Designing a minibinder against glycerol-3-phosphate dehydrogenase

The target is bacterial glycerol-3-phosphate dehydrogenase [NAD(P)+].

Target sequence: MKSAEPNPGTLKIGVVGAGSWGTTLANLLAKKHYSVTLWAFEADLVERMRKTRENDLFLPGFPLADGLAFSNDLAEVVAGRDLLLLVPPSQVMRRVVEQAATHIAPGTLIVSAAKGIENETLQLMSQVLAETLPAPLAERLAFLSGPSFAREVAAEMPTAVAIAAENPAICRAAQEVFSTAAFRVYTNDDVIGIELGGALKNVIALAAGVSDGLGFGHNTRAALITRGLAEMTRLGLALGAQPATFAGLAGMGDLVLTCTGDLSRNRSVGMELGRGRSLEDILAGMTMVAEGVKTTLSAYQLAVRLGVEVPITAQMYRILYQGKSPRQAVSELMLRELKPEGL

Starting binder sequence: SLFDFSLEEVIELMKEFNLSLQDLISVMIRAVEARQKFGNGFNFKELVESVLWLAKKTGESPEKVLEVIKDIMKESGSSSLSVIRKKVLESFQ

Modelled complex:
């Protein structure tokens, strides 16, 4: 596409990552009549989606738009695009982009919807992408906050999300591409806050799940969510995020939904831990990634590096990675709750 | 997310209804749970605001207001928030 004023029906979009989020967003874009190709790592899933028009592995029960194309060939998906949507699991973003980078056309608008912190480097996705993309492409980045539940977006339930970019023109261009009547995209200038809000809510959702699985009540969940918001804010401020981000579109309400909703994978993993199942057994039975498990490690290590107090994240780290009893961990958090703390 | 109040809205709700942040979050938790039982038919923010308004008008806790809303929904099967607000006020008179 070389036109300065492209017909929306001629925009060529590559979507990298066929998890529930990537598939949902690819389908949303295809319903807008863009030329969309979705990349899946699994070759057999590509063949099934072509035949059945359904992602039976990661978004079962939702028919996919007739115009949506599928491929297992990364170079094919990323080459010659007006926009790339990057939504692989956060821990593989670096590898995927390193493989793709030489194929990406100059001038491509790049949007990340991946949530998480890279474990080995403790880097946000904005930092990973700045290191792996050629400099001209790194200046064309935007970051989409994820909706709490992909299935609600796939069902066209009203949803509002944020798009953040350093460059306002890039931010507005991405906003126009993704917005629909049911999927409202609002601009935000806080890239760090948008990324952290998406990553850290999953850690708090695990903790809320553990509390629920132990049989604690609404007051305990409310306290964990309230203190979790404070933790997210402290870590975000230390990284340069704006405080208002965590009270807004990427913050409090989405955190409550993620910690309460029946569709939350991270809350479900937490519930099984609280009921006494081992993490190993829980994860062995899952087909989808629970990002909060891996994010707990990187978030804790990042907080230690920065000297930021994160009591909930620290206890979740001890449960997940050091075998600490869930009951002991939550009891210690409840004792800490008796001390005066402000928002 | 359509579940998010702006910072200004949070401050306004806390001030108008004399709530701590934790109290507001507690109401939001219960509203998410109630909304899921009703098949997600109510706008979340409108439900939260209606519960707080009804609690203030009746002098009852938000928790008790939500229990009455649940009972009304079981009896009628489906109603608008305006109808529910009227019935809740009547049940506490």

All structures and binding effects here are computed predictions, not measurements.

1. In binder helix 2, E33 forms a salt bridge with target R221, hydrogen-bonds to H218 and touches T260. True or false: the E33F variant is predicted to bind about as well as the starting design? False; predicted binding is far worse, and the edit is dropped. The variant cannot be placed reliably on the target, plausibly because phenylalanine supplies neither the charge nor the hydrogen bond.

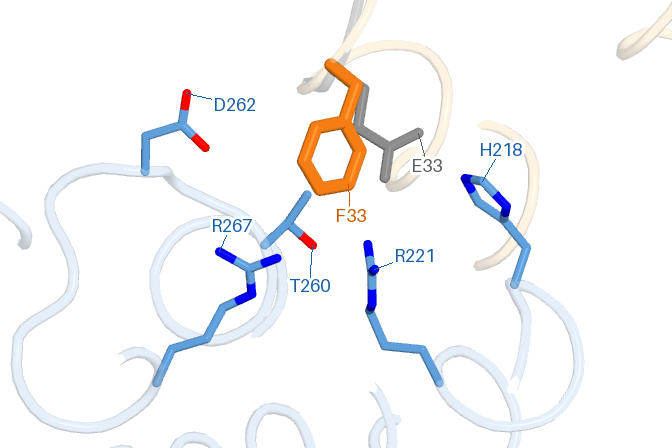
E33F overlaid on the starting pose, with the old side chain gray, the new one orange and target residues including H218, R221 and T260 blue. Here and below, any dashes link polar atoms that lie close in one sampled model; the text follows the consensus of the predictions, so the two can differ.

2. V10, in binder helix 1, only grazes target M252. Does V10Y strengthen predicted binding? Yes, it does, and this variant becomes the parent sequence, the design on which further edits are made. Y10 rests against target A247 and M252, while binder V32 gains contact with target L257. The large ring probably reaches a nonpolar patch that valine is too short to cover.

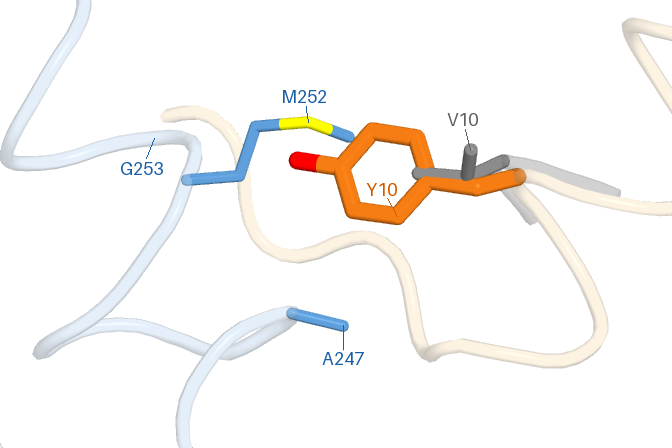
V10Y beside target A247, M252 and G253.

3. S78 lies in a binder loop and has no lasting contact with the target. Should you expect S78N to boost binding? No, expect little change; the parent sequence keeps S78. Asparagine also stays clear of the target, which likely explains why this polar swap matters so little.

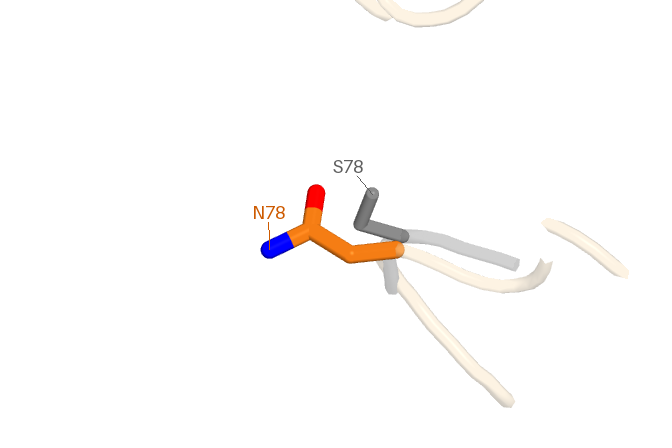
S78N, with no target residue near enough to draw.

4. In binder helix 2, I25 touches target I225, T226 and M252, M28 touches target V256, and E33 pairs with target R221 and touches T260. Is it true that I25Y, M28I and E33Q together leave predicted binding about equal? No; it is far worse, and the parent sequence stands. No dependable complex emerges. Crowding by tyrosine, branching at position 28 or the lost charge could each contribute, but this step cannot separate them.

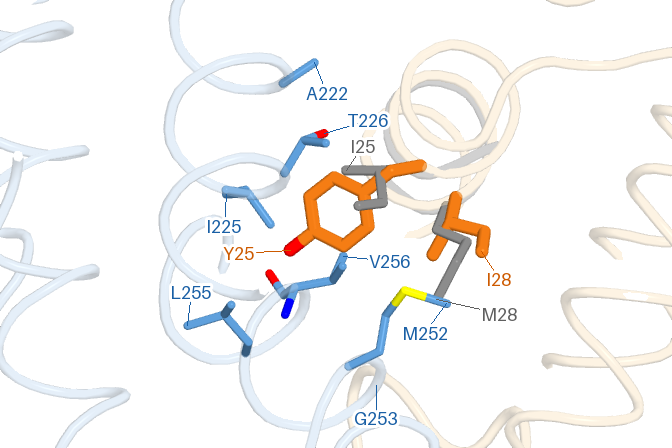
I25Y and M28I overlaid on the parent pose, near target I225, T226, M252 and V256.

5. Along the same helix, Q22 lies against target A222, A223 and T226, I29 meets target H218, R221, A222 and I225, and E33 pairs with target R221. Do Q22F, I29G and E33K strengthen binding? No, modelled binding gets far weaker, and none is kept. The binder's placement becomes uncertain. Phenylalanine adds bulk, glycine removes packing and tends to loosen helices, and lysine would face a like charge, so any of them could be responsible.

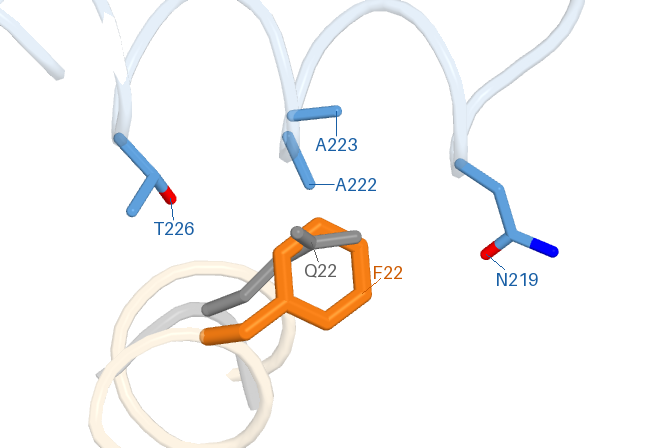
Q22F overlaid on the parent pose, near target A222, A223 and T226.

6. L7, in binder helix 1, leans on target A247. Should you expect a boost from L7A? No, expect about the same binding, so the parent sequence is unchanged. Alanine makes no persistent target contact, suggesting that the leucine's contact contributes little.

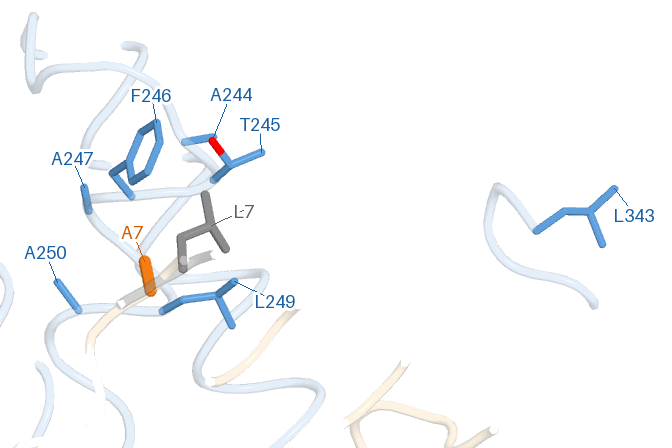
L7A near target A244, A247 and L249.

7. I25, in binder helix 2, sits against target I225, T226 and M252. True or false: I25D and the parent sequence are predicted to bind about equally? False; the variant fares far worse and is discarded. It has no trustworthy bound arrangement, probably because burying a carboxylate against this largely nonpolar surface is costly.

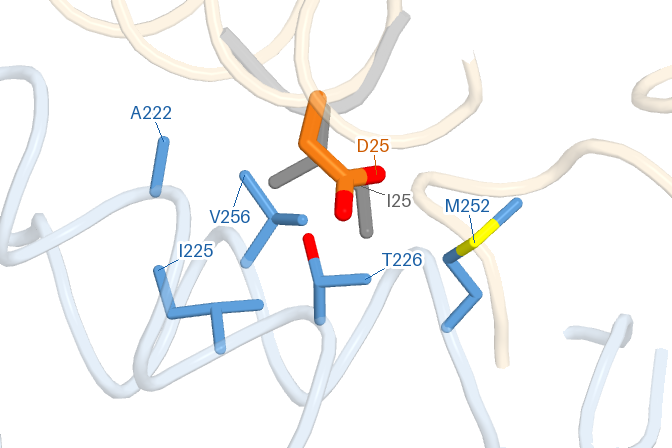
I25D overlaid on the parent pose, among target I225, T226 and M252.

8. Q22, in binder helix 2, spans target A222, A223 and T226. Does Q22D strengthen binding? No, predicted binding gets much weaker, and Q22 stays. Aspartate touches target T226 and hydrogen-bonds to it but loses both alanines. The new bond apparently cannot make up for a shorter reach and an added charge.

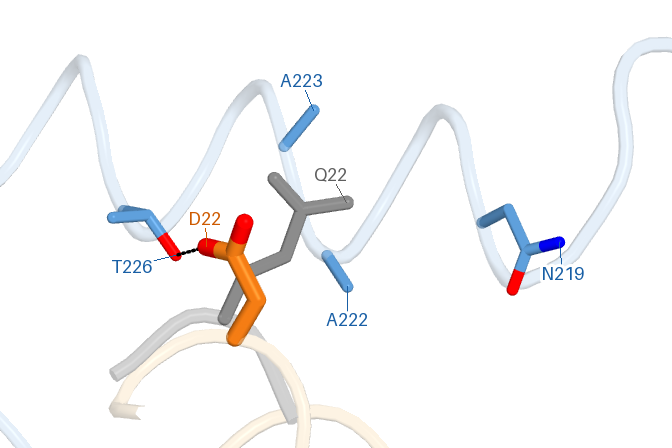
Q22D beside target A222, A223 and T226.

9. Binder loop residue D4 brushes target Y186 and L249. In helix 2, V32 contacts target L257 and T260, and E33 pairs with target R221. Should you expect D4V, V32M and E33W to boost binding? No, expect a steep decline; all three are dropped. The model settles on no convincing complex. Losing the salt bridge is a plausible cause, as in step 1, though the other edits may also hurt.

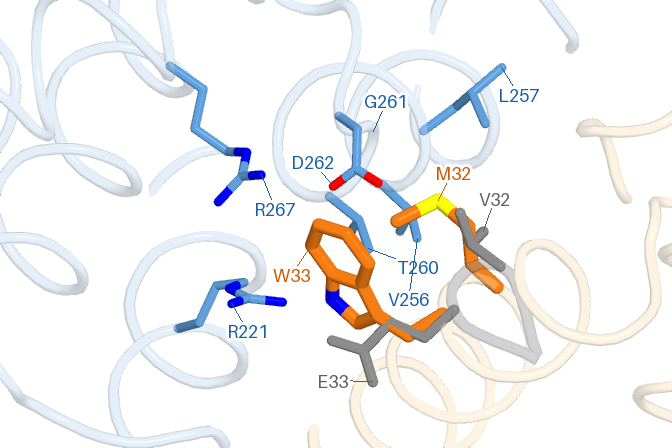
V32M and E33W overlaid on the parent pose, near target R221, L257 and T260.

10. Q36, in binder helix 2, lightly touches target loop residues G261 and D262 and their neighbor T260. Is it true that Q36R should bind about as well as the parent sequence? No; predicted binding is far worse, and the edit is rejected. Arginine forms a salt bridge with target E152, so the contacts do not explain the loss.

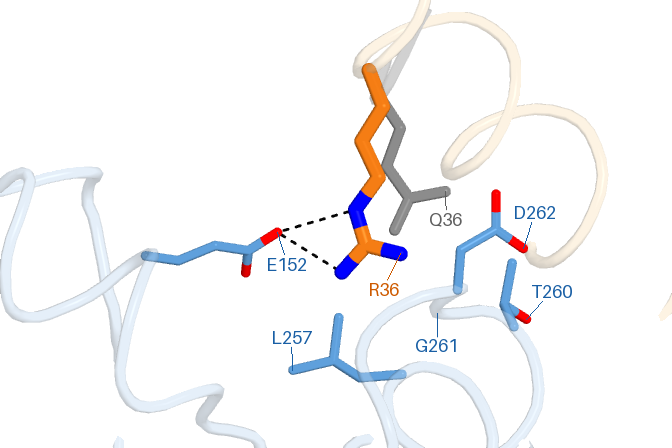
Q36R near target E152, T260, G261 and D262.

11. Binder loop residue L2 contacts target A160, L7 in helix 1 contacts target A247, and L66 in helix 4 has no regular target partner. Do L2G, L7A and L66Y strengthen binding? Yes, predicted binding improves, and all three enter the parent sequence. G2 skims target P147 and L257, A7 skims target A244 and A247, and Y66 stays off the interface. Binder S1 gains a hydrogen bond to target E152, while binder E33 loses touch with target T260. Glycine may let the chain's tip settle differently, but no edit can take sole credit, and L7A alone makes little difference.

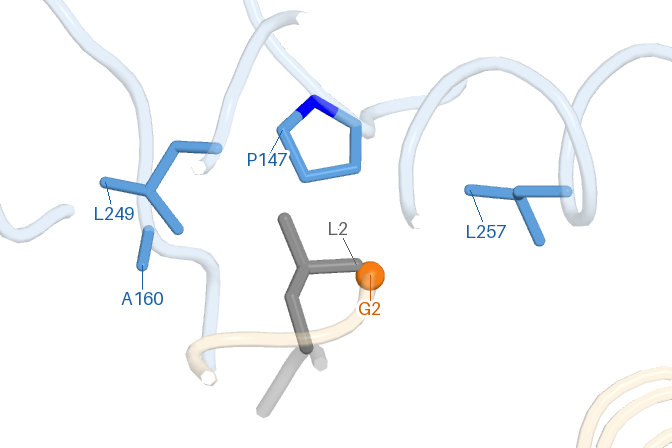
L2G near target P147, A160 and L257.

12. L21, in binder helix 2, meets target T226, M252 and E341. Should you expect L21R to boost binding? No, expect no real change; L21 remains. Arginine holds only the contact with target M252, while binder Y10 picks up target G248. Its long carbon stem may partly stand in for leucine.

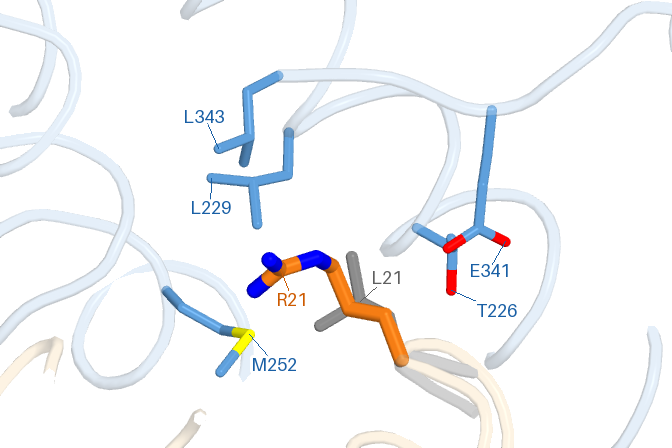
L21R near target T226, M252 and E341.

13. Binder loop residue D4 now forms a salt bridge with target R184, A7 in helix 1 grazes target A244 and A247, and M73 in helix 4 is off the interface. True or false: D4N, A7P and M73L leave predicted binding about the same? False; it is worse, and the parent sequence stands. N4 merely brushes target A160, as P7 does target G248. Binder S1 loses its hydrogen bond to target E152, and binder F44 leaves target L257. The missing salt bridge or proline's backbone constraint may be responsible, though neither is tested alone.

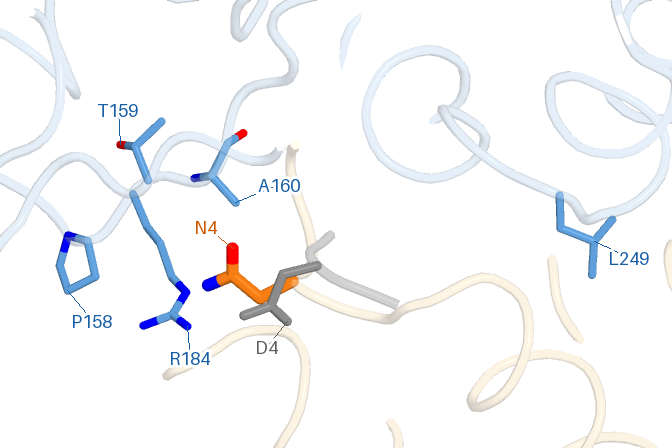
D4N near target A160, R184 and L249.

14. M28, in binder helix 2, nestles against target M252 and V256. Does M28V strengthen binding? No, computed binding gets far weaker, so methionine stays. Valine reaches only target V256. Binder S1 loses its backbone hydrogen bond to target P158, and binder Y10 and V32 lose target A247 and L257 respectively, although binder E33 regains target T260. A short, branched side chain likely underfills the site and shifts the wider interface.

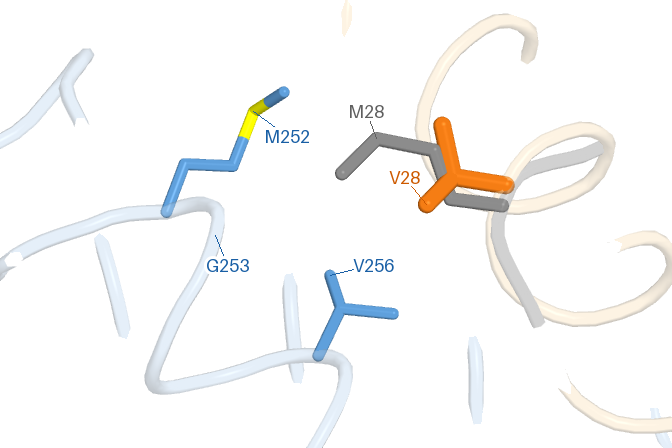
M28V beside target M252, G253 and V256.

15. Q36, in binder helix 2, now rests on target G261 and D262 and hydrogen-bonds to the latter's backbone. Should you expect Q36E to boost binding? No, expect much the same result; the edit is not adopted. Glutamate sits near the like charges of target E152 and D262 without an evident penalty, perhaps because solvent screens them.

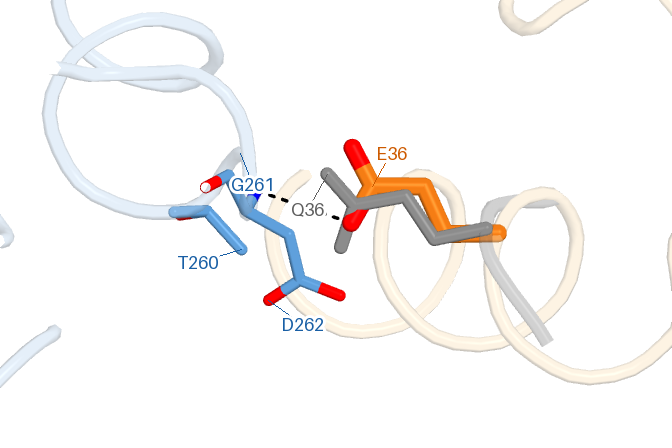
Q36E beside target T260, G261 and D262.

16. In binder helix 2, Q22 contacts target A222, A223 and T226, M28 contacts target M252 and V256, and R30 contacts target H218. Is it true that Q22E, M28L and R30L together match the parent sequence? No; predicted binding is worse, and they are dropped. Each new side chain keeps those partners, and binder F3 gains target P147. However, binder S1 loses its hydrogen bonds to target E152 and P158, and binder I25 loses target V256. This suggests a shift in fit that cannot be assigned to one edit.

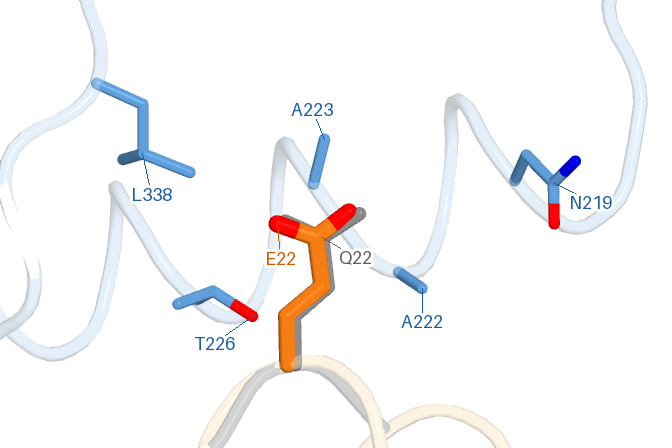
Q22E beside target A222, A223 and T226.

The best design is the parent sequence from step 11, which carries L2G, L7A, V10Y and L66Y. It is predicted to bind far better than the starting design, with a confidently modelled interface.

Final binder sequence: SGFDFSAEEYIELMKEFNLSLQDLISVMIRAVEARQKFGNGFNFKELVESVLWLAKKTGESPEKVYEVIKDIMKESGSSSLSVIRKKVLESFQ

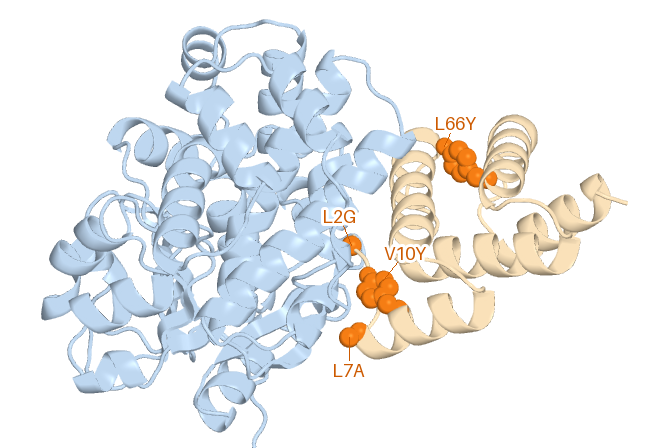
The final complex, with the target pale blue, the binder pale orange and side chains that differ from the start shown as orange spheres.

The predictions favor a binder whose helix 2 lays nonpolar side chains on the target: I25 and I29 against target A222 and I225, a long M28 against target M252 and V256, and V32 against target L257 and T260. Flanking these, they favor a neutral Q22 that reaches target A222 and A223, and an acidic E33 facing target R221. Single edits support the choices at binder positions 22, 25, 28 and 33, while the case for I29 and V32 rests on contacts and combined edits.

Outside that helix, the predictions favor tyrosine at binder position 10, covering target A247 and M252. They also favor G2, A7 and Y66 as a set, in a design where binder S1 hydrogen-bonds to target E152 and P158 and binder D4 pairs with target R184. Binder positions 7, 21 and 78 tolerate the single edits tried, and position 36 accepts glutamate.

In the binder, the predictions argue against aspartate at 22 or 25, valine at 28, arginine at 36 and giving up the acid at 33. A new hydrogen bond or salt bridge does not by itself ensure better predicted binding.